Designing an antibody Fv against a PWI domain

A phenylalanine on one of the target's helices offers an antibody the most distinctive surface of this site, a broad nonpolar ring. The target is a PWI domain-containing protein from Acanthomorphata. All structures and binding outcomes here are computed, and none comes from an experiment.

Target sequence: MADLEQWVKDRLHDILGLSDRHVAQFIIGTARKSSSQQDFVSRLKQTGTIDIDQNVVAFAEELYEKVST

Starting Fv: VH: QVQLVQSGAEVRKPGASVKVSCKASGDDFRLLVISWVRQAPGQGLEWMGGIRGLGGKINYAQAFQGRVTITANESTSTAYMELSSLRSEDTAIYYCARNQLLRTRFDYWGAGTLVTVSS VL: DIQMTQSPSTLSASIGDRVTITCRASEGISNFLAWYQQKPGKAPKLLIYKASTLESGAPSRFSGSGSGTDFTLTISSLQPDDFATYYCQQFYNGLFTFGGGTKLEIK

The two are predicted to dock like this:
Amino acid sequence: MADLEQWVKDRLHDILGLSDRHVAQFIIGTARKSSSQQDFVSRLKQTGTIDIDQNVVAFAEELYEKVST
Amino acid sequence: QVQLVQSGAEVRKPGASVKVSCKASGDDFRLLVISWVRQAPGQGLEWMGGIRGLGGKINYAQAFQGRVTITANESTSTAYMELSSLRSEDTAIYYCARNQLLRTRFDYWGAGTLVTVSS
Amino acid sequence: DIQMTQSPSTLSASIGDRVTITCRASEGISNFLAWYQQKPGKAPKLLIYKASTLESGAPSRFSGSGSGTDFTLTISSLQPDDFATYYCQQFYNGLFTFGGGTKLEIK
């Protein structure tokens, strides 16, 4: 949904100073493919796309919850 | 194994163009940004521009706008930099370097390509 | 383009000295700054990213600090291997500009 994409863009801007539609769509798609919050974080780490720290983990947990409901 | 392999040294006359290649391996090219950085003899590093594999977004440094063209071929995982209207001050080593999509650092560099511009 | 101003441009120091190199951005870049070491004839090597995170394999005598516009690289006890040129680089806006460099010379 456009609201979810905008939320992700805003959170990536807050965490990384970057906002981009293609990056947001990629992250959302990864979350939707994931079987758990832990799997989603693992996928982000494994692809090497983002450094995993507490802010990223919190973001990933929030996003996974949004796509799971 | 992560690698950036650059094309070999080039010699050109003023007014010509040069195209340098950088083949990336070891990671998904779509998840990389490939940048071009030059260094003239005895001088500092100068970021010229870069291309993001995902979506193909290109950014150019203002100083190179209009003279540099950056392209990529995703199927060969290769980025290209073409510099036109060459001058003697364009004599430099041209590096490619990469960052992963949302990682704020160049973690791997190519070995560099010497471009010599002389009459 | 965000301008990155490094100082000093050249620094002379003795083995064992504490060395500080500074980098200033023309506008706020949060902590999106990396430091590189370059030796003659070689590609630059990453030392620090996100202003203060030491790259795996970099010597622990290197540390970084700062946020916003003002950043520092510190070498706690200078070693012979640290003779090199150091560059900062910002990653805030997709126009990944470098500082002008600091050449570190051993007295």

HC and LC mark the antibody's heavy and light chains, each numbered sequentially rather than by an antibody scheme. Initially, HC Leu31 and Leu54 rest against that ring, target Phe26, while CDR-H3 reaches nonpolar residues and the target loop from Gly48 to Asp51. HC Arg52 pairs with target Asp20, HC Arg103 and Arg105 with target Asp51, and LC Lys50 with target Asp53. Each mutant is compared with the parent, the best design so far.

1. LC F32Y with LC K50Y is predicted to diminish binding. In the parent, LC Phe32 in CDR-L1 touches target Leu16, and LC Lys50 in CDR-L2 forms a salt bridge with target Asp53. Losing that charge may matter, but the mutant cannot be placed reliably and neither substitution is tested alone.

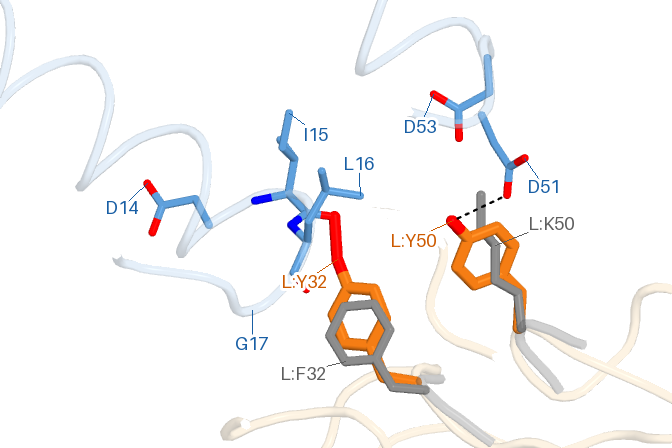
LC F32Y and K50Y near target Leu16 and Asp53, with old side chains gray, new ones orange and target residues blue. Dashes in these pictures mark polar contacts in a single prediction; the text counts only contacts that most of the models share.

2. HC Q100S leaves computed binding about level, so the parent stays. In CDR-H3, glutamine's packing against target Gly48 gives way to a serine hydrogen bond with that residue's backbone, apparently an even trade.

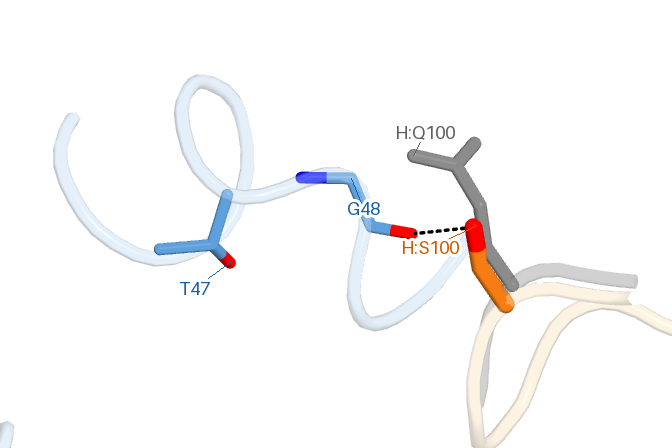
HC Q100S beside target Thr47 and Gly48.

3. With HC L54F and R103K, computed binding goes down. HC Leu54 in CDR-H2 lies against target His22 and Phe26, while HC Arg103 in CDR-H3 bonds to the target's Gly48 backbone and Asp51 side chain. The mutant's geometry is uncertain, and either substitution could be responsible.

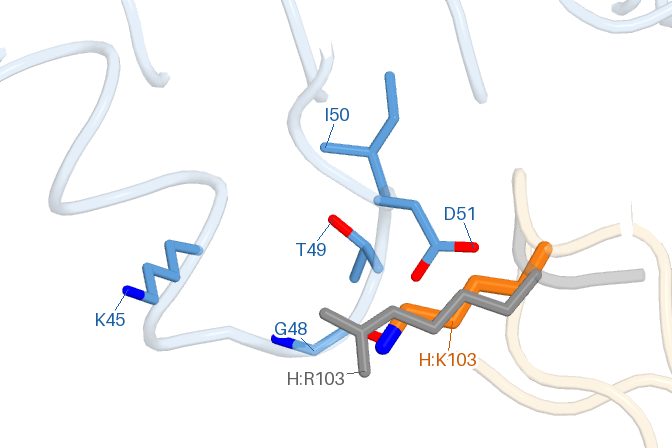
HC R103K along the target loop from Gly48 to Asp51.

4. HC L54Y alone is predicted to diminish binding. No dependable structure emerges, but the space beside target His22 and Phe26 may suit leucine better than a bulky ring, which would also fit mutant 3.

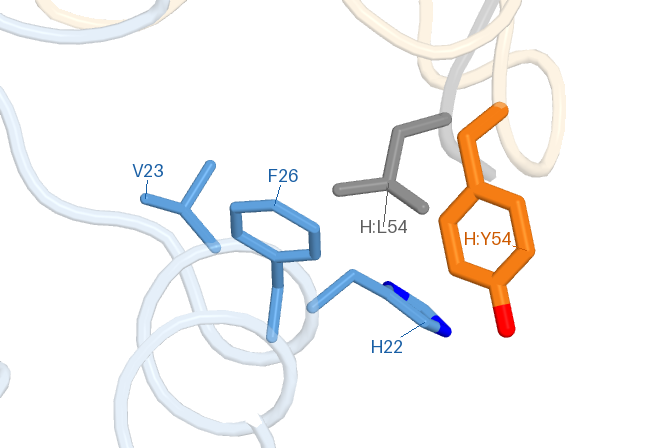
HC L54Y with target His22, Val23 and Phe26.

5. HC L101F with R103K is predicted to boost binding, and this mutant becomes the parent. Where leucine in CDR-H3 meets only target Val23, phenylalanine also reaches Phe26 and Thr49. The lysine keeps the hydrogen bond to target Gly48, lacks the Asp51 salt bridge, and adds a backbone bond to Thr49. LC Tyr92 also gains contact with target Gly17. Broader nonpolar burial is a plausible cause, although the credit belongs to the pair.

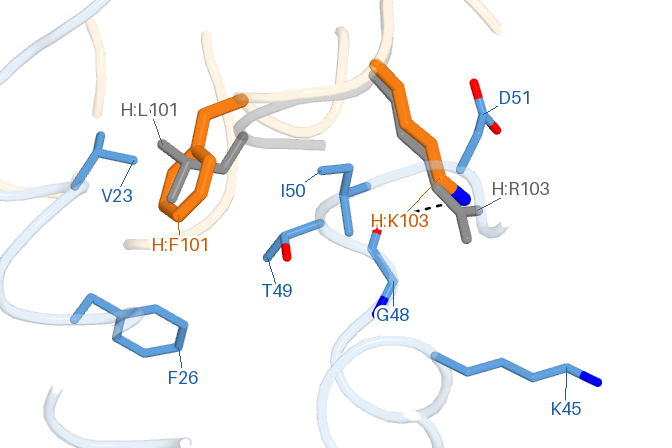
HC L101F and R103K with target Val23, Phe26, Thr49 and Asp51.

6. HC R105Y makes little difference to predicted binding and is not kept. This CDR-H3 position exchanges its salt bridge to target Asp51 for a hydrogen bond and packing. HC Lys103 takes up the salt bridge, perhaps compensating, and LC Asn93 gains a backbone bond to target Gly17.

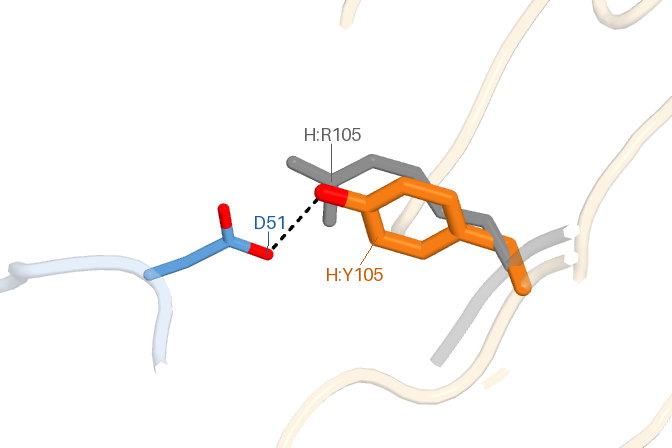
HC R105Y beside target Asp51.

7. After LC Y49F, computed binding holds steady, and the parent is retained. Either ring at this framework position only grazes target Asp51, so the hydroxyl seems to contribute little.

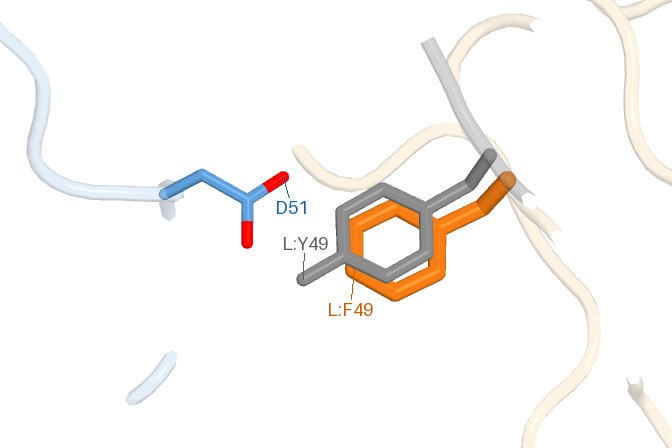
LC Y49F near target Asp51.

8. HC L54N with LC N93K sends computed binding sharply down. LC Asn93 in CDR-L3 has no lasting target contact in the parent, whereas HC Leu54 covers target His22 and Phe26. A polar amide may suit that patch poorly, but the mutant has no trustworthy structure and the lysine could also contribute.

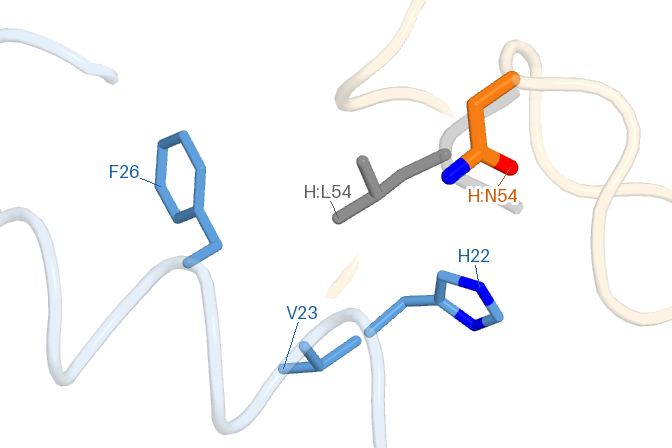
HC L54N overlaid on the parent's pose, with target His22, Val23 and Phe26.

9. Together, HC G55A and R105K are predicted to diminish binding. HC Gly55 in CDR-H2 just brushes target His22, and HC Arg105 pairs with target Asp51. Alanine restricts the backbone and lysine offers fewer hydrogen bonds than arginine, but with the new contacts unresolved, both explanations are tentative.

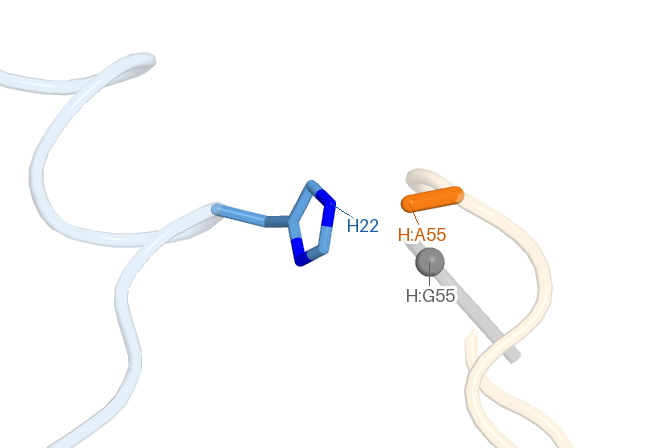
HC G55A next to target His22.

10. With HC G55R, predicted binding is essentially unchanged, and glycine stays. Arginine settles against target His22, but LC Tyr92 loses its contact with target Gly17, possibly cancelling any benefit.

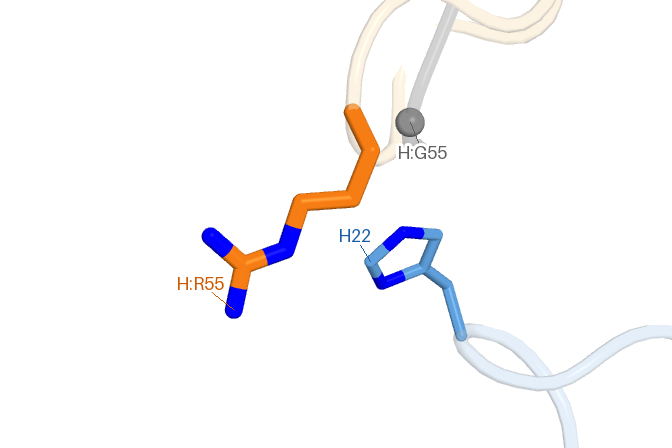
HC G55R next to target His22.

11. HC F101Y with LC Y92F is predicted to diminish binding greatly. One substitution adds a hydroxyl to the ring lying against target Val23, Phe26 and Thr49, and the other removes one from CDR-L3 near target Gly17. Burying a hydroxyl without a partner could be costly, although no reliable structure confirms this and the effects are not separated.

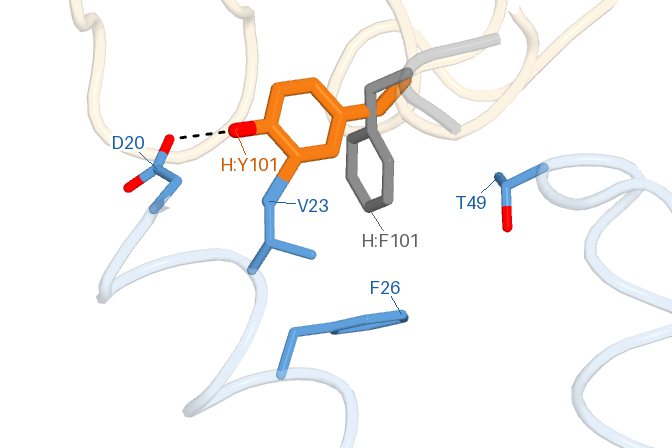
HC F101Y among target Asp20, Val23, Phe26 and Thr49.

12. With HC G55D, computed binding goes up, giving a new parent. Unlike glycine, aspartate both rests against target His22 and hydrogen bonds to it. This apparently outweighs the like charge of nearby target Asp20 and the loss of HC Arg52's contact with target Val23. Since arginine's packing brings no net gain here, the hydrogen bond is the likelier cause.

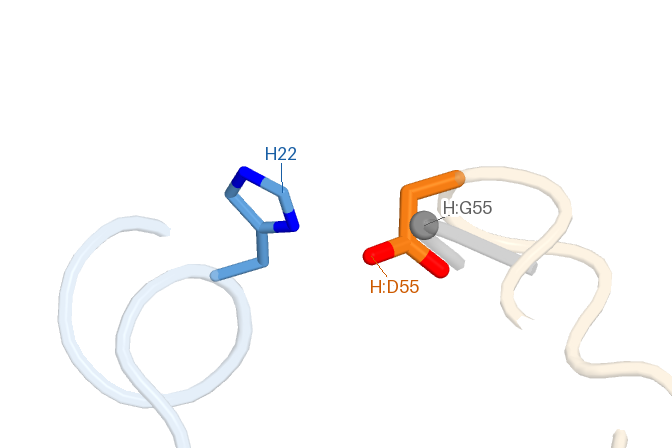
HC G55D next to target His22.

13. HC R105Y, on this parent, is predicted to boost binding greatly and is carried forward. Tyrosine again replaces the salt bridge to target Asp51 with a hydrogen bond and packing. Now LC Phe91 also gains target Leu18 and LC Asn93 bonds to the target's Ser19 backbone, while HC Leu102 leaves target Val23. Only HC Asp55 distinguishes this from mutant 6, so the benefit seems to depend on context, perhaps on how the whole Fv sits.

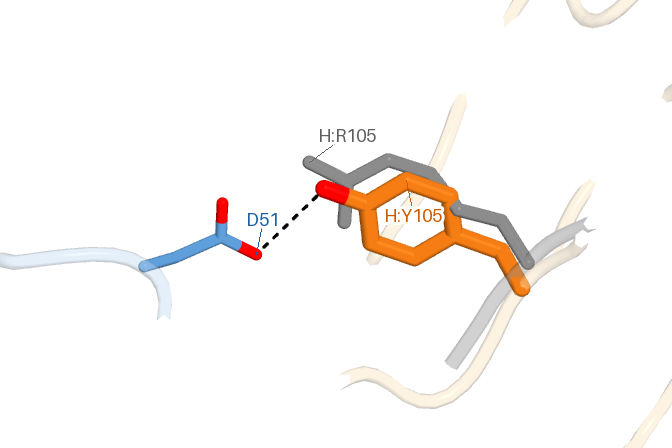
HC R105Y beside target Asp51.

14. Combining HC N99L with LC E55H and Y92N leaves computed binding much the same, and none is adopted. HC position 99 in CDR-H3 and LC position 55 in CDR-L2 make no steady target contact before or after. LC Tyr92 by now hydrogen bonds to target His13 and lies against His13 and Gly17, whereas asparagine only skims Gly17. Those contacts may be dispensable, or their loss may be offset.

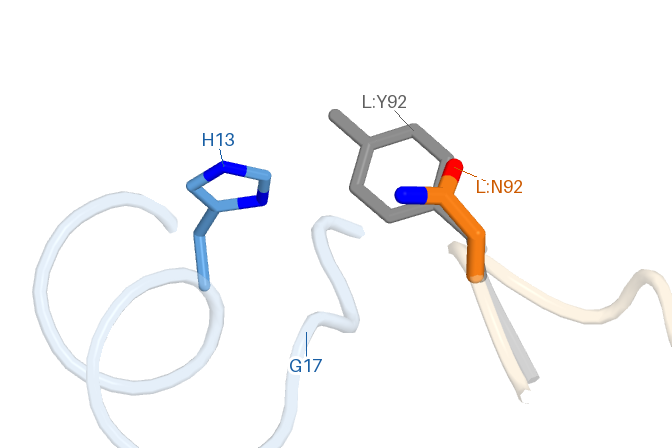
LC Y92N with target His13 and Gly17.

15. HC N99L by itself is predicted to diminish binding. Neither side chain engages the target, but LC Phe91 loses its contact with target Leu18. This suggests an indirect effect, perhaps through the shape of CDR-H3.

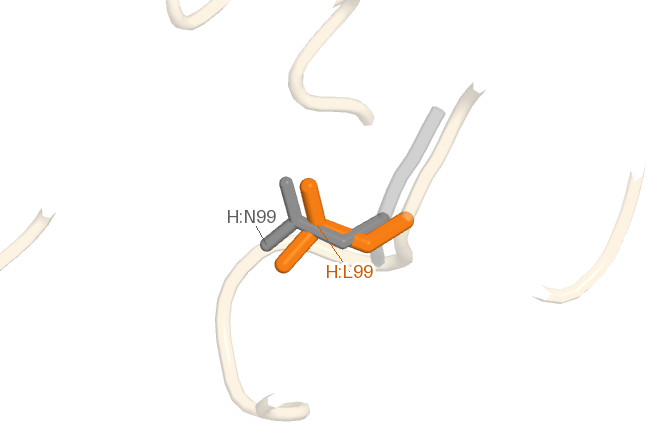
HC N99L, with no target residue close enough to draw.

16. With HC L102R plus LC F32L and F91L, computed binding goes down steeply. The parent's HC Leu102 nestles among target Leu16, Ile27, Thr49 and Ile50, while the two LC rings cover target Ile15 through Leu18. The mutant cannot be positioned with confidence. A charge in a largely nonpolar pocket and smaller side chains beside it are both plausible causes.

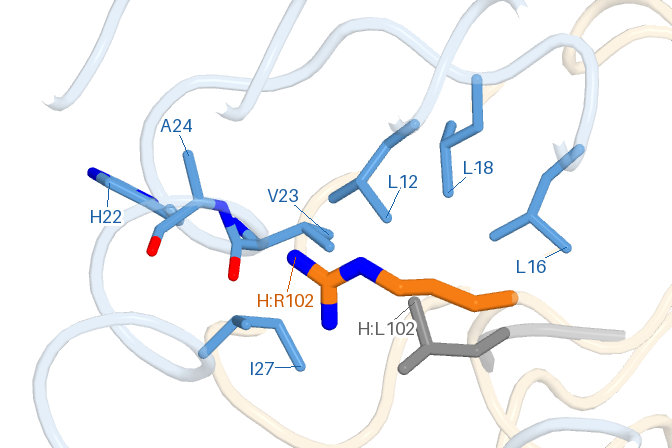
HC L102R overlaid on the parent's pose, with target Leu16, Leu18, Val23 and Ile27.

17. HC D28N and Q100S with LC Y92N are predicted to boost binding, and all are kept. HC position 28 in CDR-H1 still has no steady target contact. The serine retains glutamine's hydrogen bond to target Gly48 and packing with Thr49 but drops the bond to Thr47, and LC Asn92 gives up target His13. These contacts do not explain the gain.

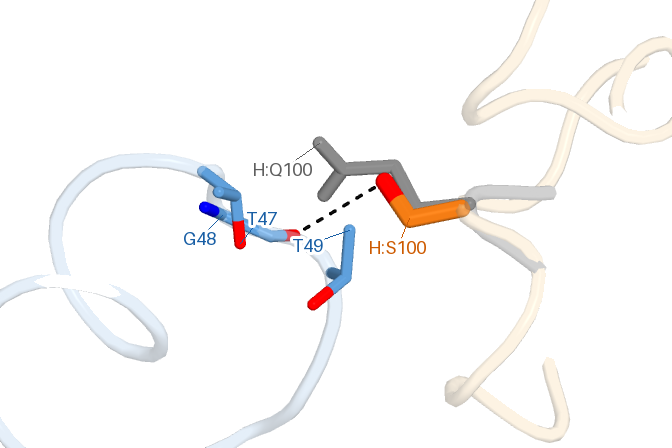
HC Q100S with target Thr47, Gly48 and Thr49.

Mutant 17 is the best design overall, with a confidently modelled interface and predicted binding far above the start. It carries HC D28N, G55D, Q100S, L101F, R103K and R105Y, together with LC Y92N.

Final Fv: VH: QVQLVQSGAEVRKPGASVKVSCKASGDNFRLLVISWVRQAPGQGLEWMGGIRGLDGKINYAQAFQGRVTITANESTSTAYMELSSLRSEDTAIYYCARNSFLKTYFDYWGAGTLVTVSS VL: DIQMTQSPSTLSASIGDRVTITCRASEGISNFLAWYQQKPGKAPKLLIYKASTLESGAPSRFSGSGSGTDFTLTISSLQPDDFATYYCQQFNNGLFTFGGGTKLEIK

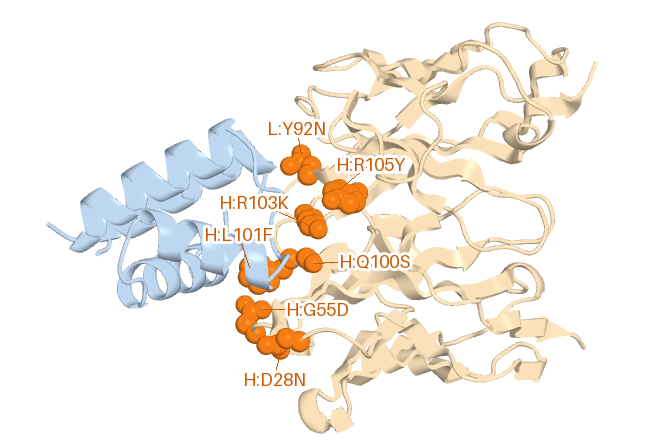
The final complex, with the target pale blue, the Fv pale orange and side chains that differ from the start as orange spheres.

For this target, the predictions favor a nonpolar core. HC Leu31, Leu54 and Phe101 gather around target Phe26, HC Leu102 sits among target Leu16, Ile27 and Ile50, and LC Phe32 and Phe91 cover target Ile15 through Leu18.

Around that core, they favor matched polar partners. HC Asp55 hydrogen bonds to target His22 and, with it present, tyrosine at HC 105 suits target Asp51. HC Lys103 and LC Lys50 supply positive charges for target Asp51 and Asp53. Exposed target backbone also takes hydrogen bonds, at Gly48 and Thr49 from CDR-H3 and at Gly17 and Ser19 from LC Asn93.

The predictions argue directly against tyrosine at HC 54 and leucine at HC 99. On the weaker evidence of combined substitutions, they also discourage putting polar or charged groups at HC 54, 101 or 102, shrinking the rings at LC 32 and 91, and removing the charge at LC 50.